# Fitting a nanobody to a bacterial sugar epimerase

How does a flexible loop get a grip on a surface built largely from β-strands? Exposed backbone groups need hydrogen-bond partners to replace the water they lose, while the greasy and charged side chains around them need neighbours of matching shape and chemistry. That is the problem at this site on bacterial dTDP-4-dehydrorhamnose 3,5-epimerase.

The target: MKFIETPLKDVYILEPAVFGDQRGFFMETWNREKFREAGFDLDFVQDNHSRSARGILRGLHFQMEHTQGKLVRVTSGEVFDVAVDLRQSSPTLGQWFGVSLSAENQRMLWVPPGFAHGFYVTSEYADFLYKCTDSYHPASEQTLAWDDPTVGIEWPVPAGETPQLSAKDGEGHNWESCPRFD

The starting nanobody: EVQLVESGGGLVQPGGSLRLSCAASGFTISDYFMSWVRQAPGKGLEWIGNILTDGKTNYNPSLKSLVTISRDNSKNTLYLQMNSLRAEDTATYYCARRFHGYRYDDDKTKLVLAYWGQGTTVTVSS

This is the structural model for those sequences.
């Protein structure tokens, strides 16, 4: 497992070791002791799976209470995955990091507590899987607007197209009204 | 129309100081987060720092002791003060509106800016 630092402190790209032959492949995507040895002492309490079609955008989500860290990956298809720093004291407050996650590249992203998270589907379908350090609590979930001009995320949306979002995700906070973590 | 025009670049000797200006038009700079970035010849963009709407400043840790960002709201102008300049500080310097982002492509992290000016070139040479 490679742990690749990003410019956003505590956000990591993870690249599993992949062992394969003509029958297929094996990779270890989570191992508590190996992660702990790398400095990640994490307890995951919930796993989620979603399947979304091309052009779907989900996010940017965070929970102000029951705050979640997320270990995310794609098992079929491809997404553009984004984290936005919401930590008030961070030197990178309001900055974003984006990366393609796909079945082909087998890449994962660690999105720690204190970040808003979302993704945009670039393949026909994507199966998005993630492990959470705290449970889903809908009453504490909030959304940062995907298209907020201050944050200014550059989504890989083809010219002339518009992402499709839920009503909730389409009504996210602008940056000025978005809560921050202490 | 949004415009950002950097000025104040030029040739400076090692150990010298320089203040860059970024004149903004078409918007009020105090309503946005404003940033300075630079690009050395043959290198990618490097973030220097920002100033938030409340006036708080954040800096790239490797440059923190060398630079100061300020603004003058009455002139709608952003400033970058640079001290103790070295040859490695030779670059084109840009100001930008909005937070910047990073995209991981081709096993490299690339800086992404939404609005930026034409830049002003600083050459540090003995």
């Amino acid at each position: 497992m490679k742990f690749i630092e990003t410019p956003l402190k505590d956000v990591y790209i993870l690249e599993p070791a992949v062992f394969g032959d003509q029958r297929g492949f094996f990779m270890e995507t989570w191992n508590r002791e190996k992660f702990r040895e790398a400095g990640f002492d994490l307890d995951f309490v919930q796993d989620n799976h979603s399947r979304s079609a091309r052009g779907i955008l989900r996010g940017l989500h965070f929970q102000m209470e029951h705050t979640q860290g997320k270990l995310v990956r794609v098992t079929s298809g491809e997404v553009f995955d984004v984290a936005v720093d919401l930590r008030q004291s961070s030197p990178t407050l309001g900055q974003w990091f984006g990366v393609s996650l796909s079945a082909e590249n087998q890449r994962m992203l660690w999105v720690p507590p204190g970040f808003a998270h979302g993704f945009y589907v670039t393949s026909e379908y994507a199966d998005f899987l993630y492990k959470c350090t705290d449970s889903y609590h809908p009453a504490s979930e909030q959304t940062l607007a995907w298209d907020d001009p201050t944050v200014g995320i550059e989504w890989p949306v083809p010219a002339g197209e518009t992402p499709q979002l839920s009503a909730k995700d389409g009504e996210g906070h602008n940056w000025e009204s978005c809560p921050r973590f202490d | 129309e949004v415009q950002l025009v950097e000025s104040g670049g030029g040739l400076v000797q090692p150990g010298g100081s320089l203040r860059l200006s970024c004149a903004a038009s078409g918007f009020t700079i105090s309503d946005y987060f404003m940033s300075w970035v630079r690009q050395a010849p043959g290198k990618g963009l490097e973030w220097i720092g920002n100033i938030l709407t409340d006036g708080k400043t954040n800096y790239n840790p490797s440059l923190k002791s060398l630079v100061t960002i300020s603004r003058d709201n009455s002139k709608n102008t952003l400033y970058l003060q640079m001290n103790s300049l070295r040859a490695e500080d030779t670059a084109t310097y840009y100001c930008a509106r909005r937070f910047h982002g990073y995209r991981y492509d081709d096993d490299k992290t690339k800086l992404v800016l939404a609005y930026w000016g034409q830049g002003t070139t600083v050459t540090v040479s003995s």

Numbering runs sequentially along each chain and follows no antibody scheme. Nothing here is measured: the structures are computed, and each effect on binding reflects how a structure prediction model judges the interface. Each trial alters the baseline, meaning the best design so far, and is compared with it.

1. What happens with glycine in place of both Arg98 and His100 in the binder's CDR3 loop? Predicted binding is greatly improved, and this becomes the baseline. Arg98 rests against target Thr150, which glycine hardly reaches. His100 touches and hydrogen-bonds to target Gln95, whereas Gly100 forms a backbone hydrogen bond with target Trp96. Binder Tyr102 also loses contact with target Leu8. Shedding two large side chains may let the loop settle against the strand, though their effects cannot be separated.

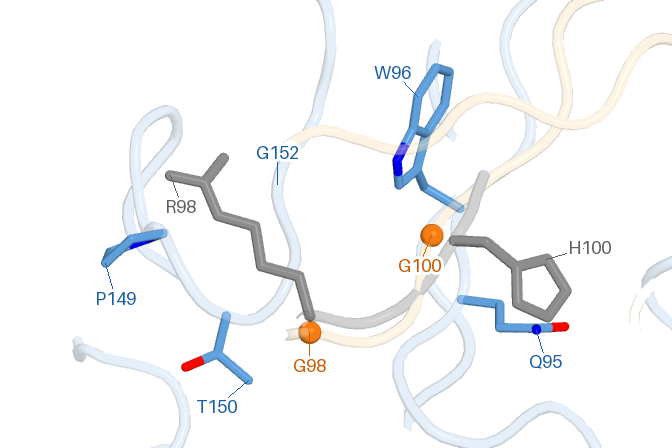
Glycine in place of Arg98 and His100, with old side chains gray, new residues orange, and target Gln95, Trp96 and Thr150 blue. In every panel, a dashed line is a polar contact in that particular model; only those that persist from model to model count as bonds in the text.

2. What about glutamine in place of Phe99 and valine in place of Gly100? The pair is predicted to strengthen binding and is carried forward. Gln99 gives up the ring's packing against target Leu93, Thr150, Val151 and Trp175, but its amide hydrogen-bonds to the Leu93 backbone. Val100 trades the backbone bond with target Trp96 for packing against Gln95. The new contacts seem to outweigh the lost ones.

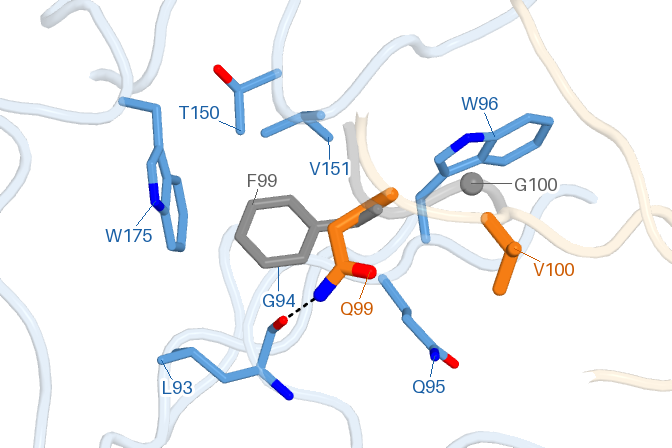
Glutamine in place of Phe99 and valine in place of Gly100, beside target Leu93, Gln95 and Trp175.

3. How does the binder fare with methionine in place of both Asn58 in CDR2 and Thr109 in CDR3? Predicted binding is essentially unchanged, so the baseline stays. Met58 lies against target Pro91, as asparagine does. The longer Met109 keeps target Pro7 and reaches Thr6 and Phe97. Elsewhere, binder Thr53 gains a hydrogen bond to target Glu176, while binder Tyr102 loses Phe97, so gains and losses may cancel.

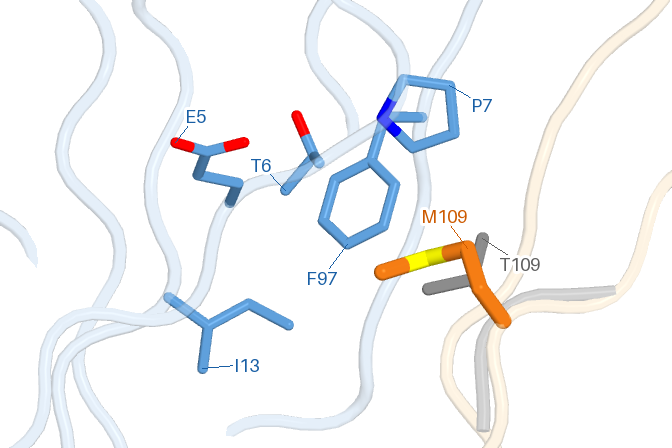
Methionine in place of Thr109, near target Thr6, Pro7 and Phe97.

4. What follows from phenylalanine in place of Gln99, glycine in place of Val100 and methionine in place of Leu113? This is expected to be a weaker binder and is set aside. Phe99 regains target Trp175 but lacks the hydrogen bond to Leu93. Gly100 only grazes the strand, and binder Asn58 leaves target Pro91. Either residue at position 113 merely brushes target Glu154, so that swap's role is unclear.

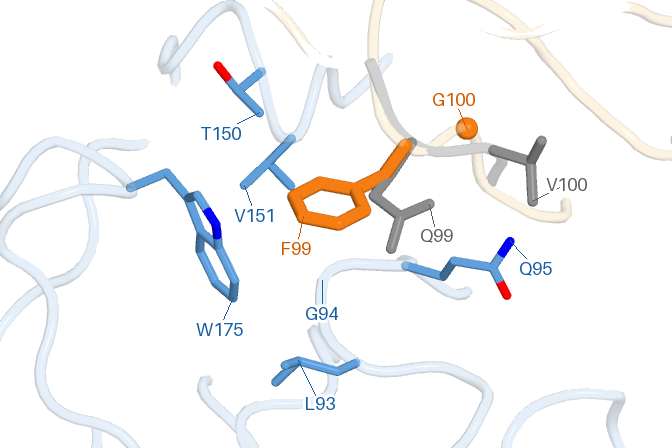
Phenylalanine in place of Gln99 and glycine in place of Val100, with target Leu93, Gln95 and Trp175.

5. What comes of tyrosine in place of both Asn58 and Thr109, with leucine in place of Tyr102? Predicted binding is sharply reduced, and no reliable pose emerges. In the baseline, Tyr102 lies against target Pro7 and Phe97 while its backbone pairs with target Trp96 and Gly98. Thr109 also touches Pro7, and Asn58 touches target Pro91. Removing one ring and adding another near Pro7 may spoil the fit.

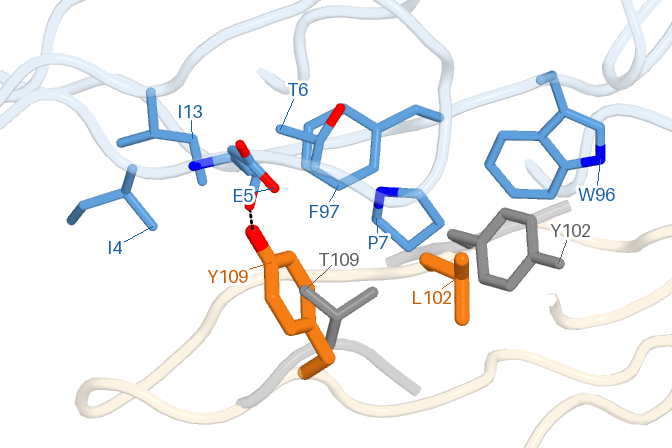
Leucine in place of Tyr102 and tyrosine in place of Thr109, around target Pro7, Trp96 and Phe97.

6. And isoleucine in place of Tyr104, with asparagine in place of Leu113? These CDR3 swaps are expected to reduce affinity severely, and the binder cannot be placed with confidence. Tyr104 spans target Ile13, Phe97, Val99 and Arg107, a patch that a shorter, branched side chain probably cannot cover. Leu113 hardly meets the target, making the lost ring the likelier cause.

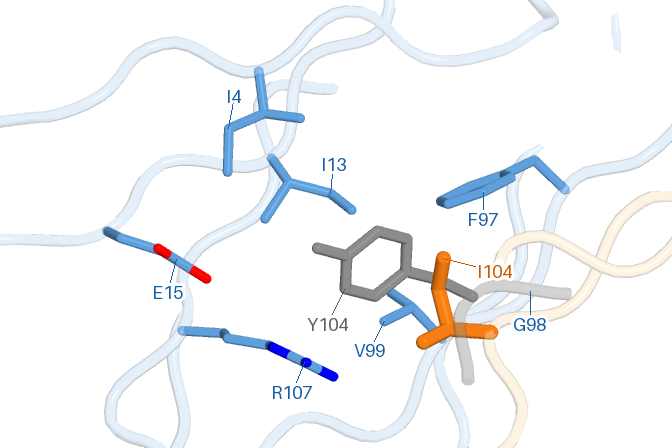
Isoleucine in place of Tyr104, with target Ile13, Phe97, Val99 and Arg107.

7. What does valine in place of Phe33 in CDR1 do alongside phenylalanine in place of Gln99 and glycine in place of Val100? The combination is expected to enhance affinity and becomes the baseline. Val33 keeps target Thr150 but releases Trp175. Phe99 packs against both, as well as target Leu93, Gly94 and Gln95, and Gly100 again bonds to the backbone of target Trp96. Only Val33 separates this design from the lower-ranked one in trial 1, so it earns credit in this setting, perhaps by leaving Phe99 more room.

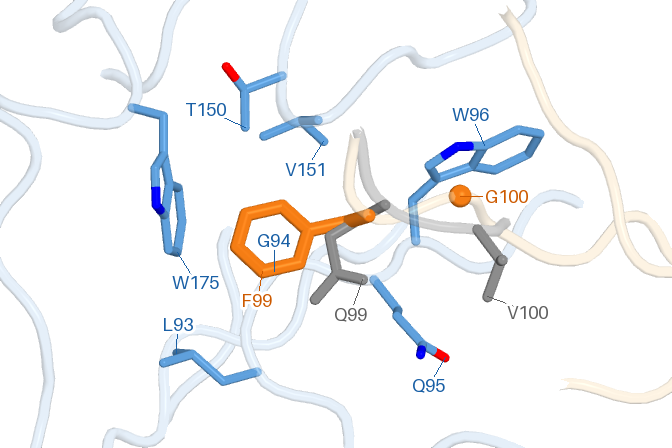
Phenylalanine in place of Gln99 and glycine in place of Val100, with target Leu93, Trp96, Thr150 and Trp175.

8. What is the effect of leucine in place of Val33 and lysine in place of Gly98? They are predicted to weaken binding greatly. Leu33 has only a glancing contact with target Thr150, while Lys98 reaches target Pro149, Thr150 and Gly152. Added contact need not be favorable: lysine may crowd the loop or draw a charge away from water.

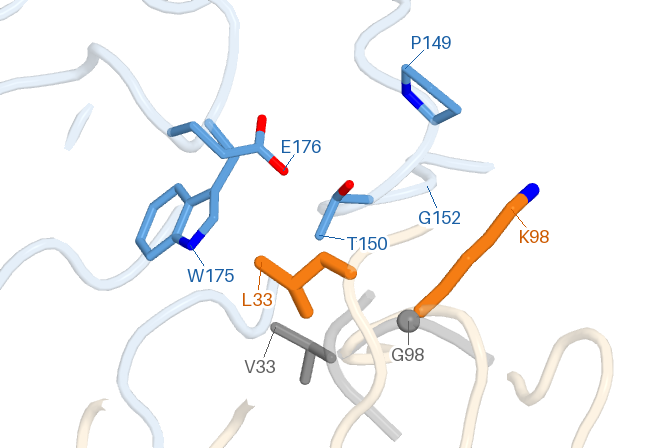
Lysine in place of Gly98 and leucine in place of Val33, near target Pro149, Thr150 and Gly152.

9. How about phenylalanine in place of Tyr59 in CDR2 and tryptophan in place of Gly101 in CDR3? This is expected to be a far weaker binder, with no dependable pose. Tyr59 only skims target Pro91, and Gly101 only skims target Trp96. However, Gly101 sits between two residues that bond to the target's backbone, where a bulky ring could disrupt the pairing.

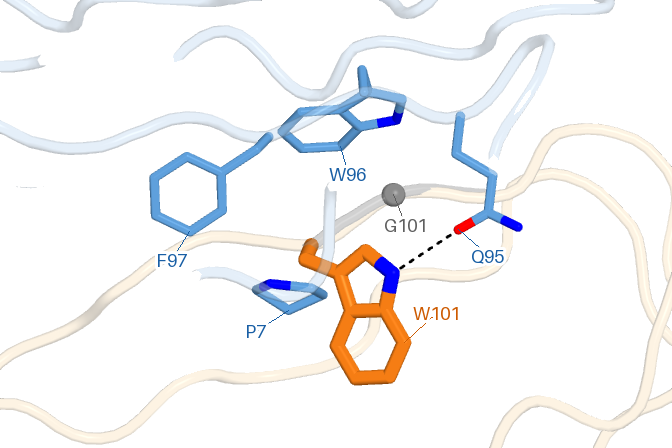
Tryptophan in place of Gly101, beside target Pro7, Gln95, Trp96 and Phe97.

10. What if CDR3 has isoleucine in place of Gly100, proline in place of Tyr102 and alanine in place of Tyr104? Predicted binding falls steeply, leaving the binder's position uncertain. All three original residues make backbone hydrogen bonds to target Trp96 or Gly98. Proline has no amide hydrogen to donate and both rings are gone, so pairing and packing probably suffer together.

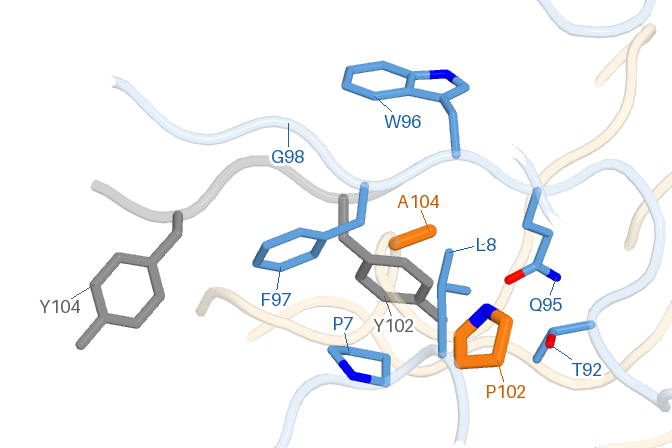
Proline in place of Tyr102 and alanine in place of Tyr104, laid onto the earlier pose beside target Trp96, Phe97 and Gly98.

11. Where do arginine in place of Tyr32 in CDR1 and tyrosine in place of Gly101 lead? Expected affinity is much lower, and the model finds no trustworthy arrangement. Tyr32 has no steady target contact to lose. Suspicion therefore falls on a ring at position 101, next to target Trp96, though the new charge could also matter.

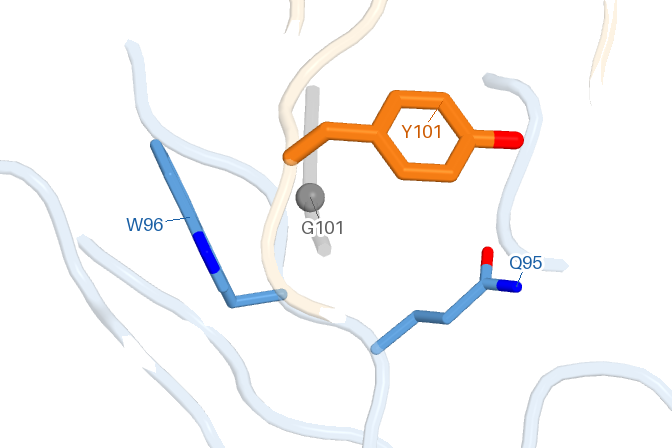
Tyrosine in place of Gly101, laid onto the earlier pose by target Gln95 and Trp96.

12. What results from serine in place of Asn58 and isoleucine in place of Arg103? Predicted binding is about the same, and the baseline is kept. Ser58 still meets target Pro91. Arg103 lies against target Phe80 and forms a salt bridge with Glu154, whereas isoleucine keeps Phe80 and adds target Trp96. Nonpolar packing may make up for the lost charge pair.

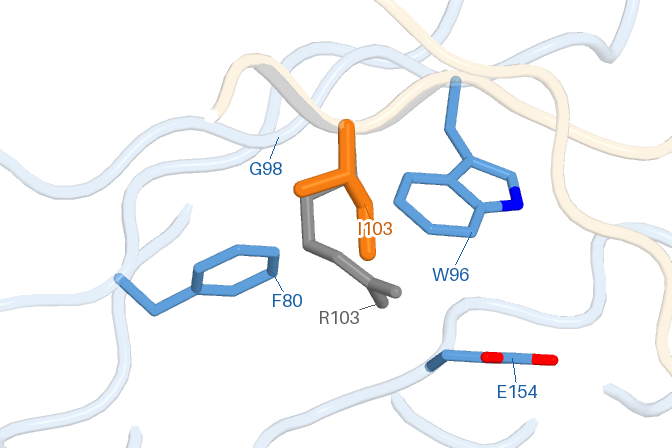
Isoleucine in place of Arg103, with target Phe80, Trp96 and Glu154.

13. What about tyrosine in place of Thr53 in CDR2 and valine in place of Tyr102? The swaps are predicted to weaken binding substantially. Val102 preserves the backbone bonds and the contacts with target Pro7 and Phe97, but misses Leu8. Tyr53 loses threonine's faint contact with target Glu176. Backbone pairing alone appears insufficient, although Tyr53 may share the blame.

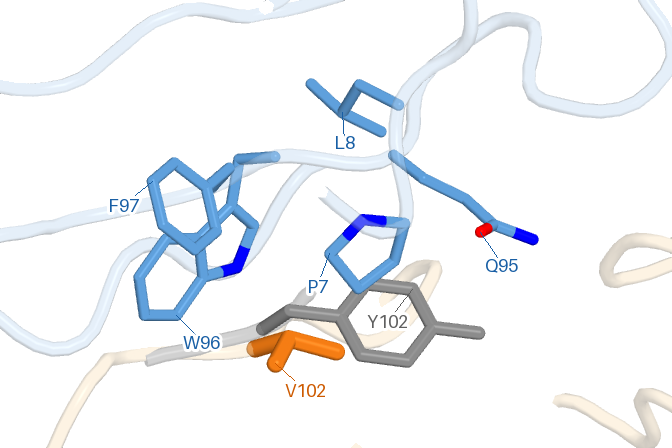
Valine in place of Tyr102, near target Pro7, Leu8 and Phe97.

14. How does CDR3 respond to proline in place of Phe99 and tyrosine in place of Arg103? A much weaker binder is expected. Pro99 loses target Leu93 and Trp175 and the backbone bond to Thr150, despite gaining contact with Val151 and a bond to Gln95. Tyr103 keeps target Phe80 but cannot form the salt bridge. Binder Val33 and Tyr102 also lose packing, suggesting that the disturbance spreads.

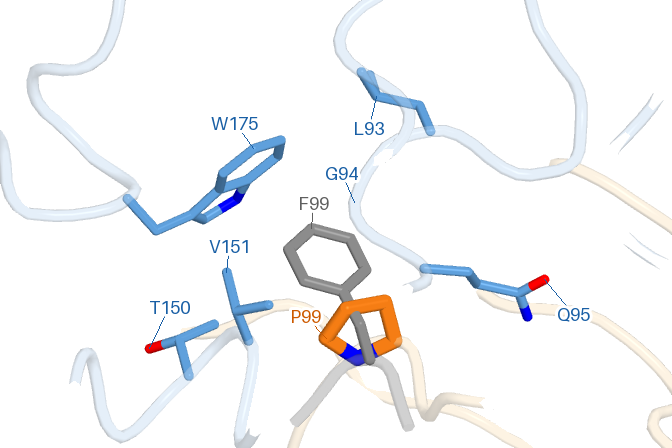
Proline in place of Phe99, among target Leu93, Gln95, Thr150 and Trp175.

15. What happens with histidine in place of Gly98, aspartate in place of Gly101 and arginine in place of Thr109? Predicted binding is greatly reduced, and the pose is too uncertain to read. In the baseline, the glycines lie near target Thr150 and Trp96, and Thr109 rests on target Pro7. Extra bulk or charge at any of these spots could be responsible.

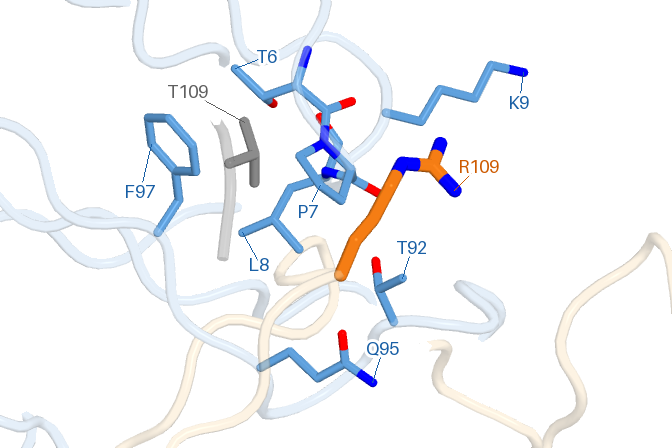
Arginine in place of Thr109, laid onto the earlier pose near target Pro7, Lys9 and Phe97.

16. What of tyrosine in place of Asn58, threonine in place of Gly101 and aspartate in place of Tyr104? They are expected to reduce affinity, and the pose shifts. Tyr58 adds a hydrogen bond to the backbone of target Ser89, Thr101 pairs with target Trp96 and Gly98, and binder Tyr32 reaches target Thr150 and Glu176. But Asp104 makes no lasting contact, plausibly because its charge suits tyrosine's largely greasy patch poorly. Binder Val33 also loses Thr150, and Phe99 loses target Leu93 and Gly94.

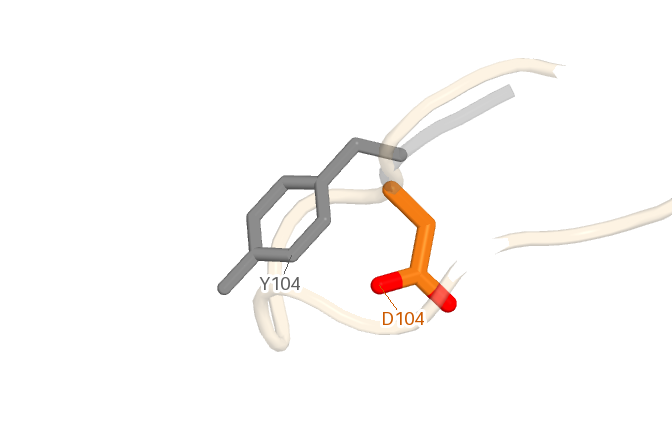
Aspartate in place of Tyr104, with the old binder laid onto the new pose and no target residue close enough to draw.

The best design overall comes from trial 7. It has valine in place of Phe33 and glycine in place of both Arg98 and His100, and is expected to be a far stronger binder than the start, with a confidently modelled interface.

Its sequence: EVQLVESGGGLVQPGGSLRLSCAASGFTISDYVMSWVRQAPGKGLEWIGNILTDGKTNYNPSLKSLVTISRDNSKNTLYLQMNSLRAEDTATYYCARGFGGYRYDDDKTKLVLAYWGQGTTVTVSS

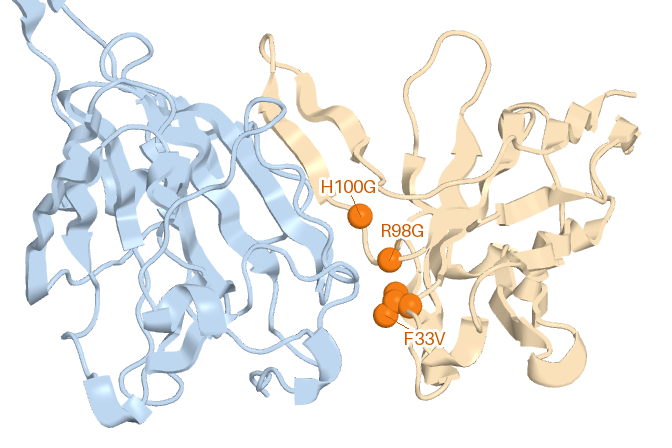
The whole final complex, with the target pale blue, the binder pale orange and side chains that differ from the start as orange spheres.

What does this target want from a binder? The predictions favor a CDR3 whose positions 100, 102 and 104 pair with the backbone of target Trp96 and Gly98, with aromatic rings covering the nonpolar patches alongside. Binder Tyr102 serves target Pro7, Leu8 and Phe97, while Tyr104 serves target Ile13, Phe97 and Val99. Binder Phe99 spans target Leu93 to Trp175 and does best with a compact valine at 33. When Phe33 is present, glutamine at 99 with valine at 100 is preferred.

The predictions also favor glycine at binder positions 98 and 101, and the best design has it at 100 too. Positions 58 and 103 look more tolerant, accepting serine and isoleucine together. Although the swaps come in groups and individual blame is uncertain, the predictions argue against bulk or charge at 98 and 101, proline where the backbone pairs, and giving up either tyrosine ring at 102 or 104.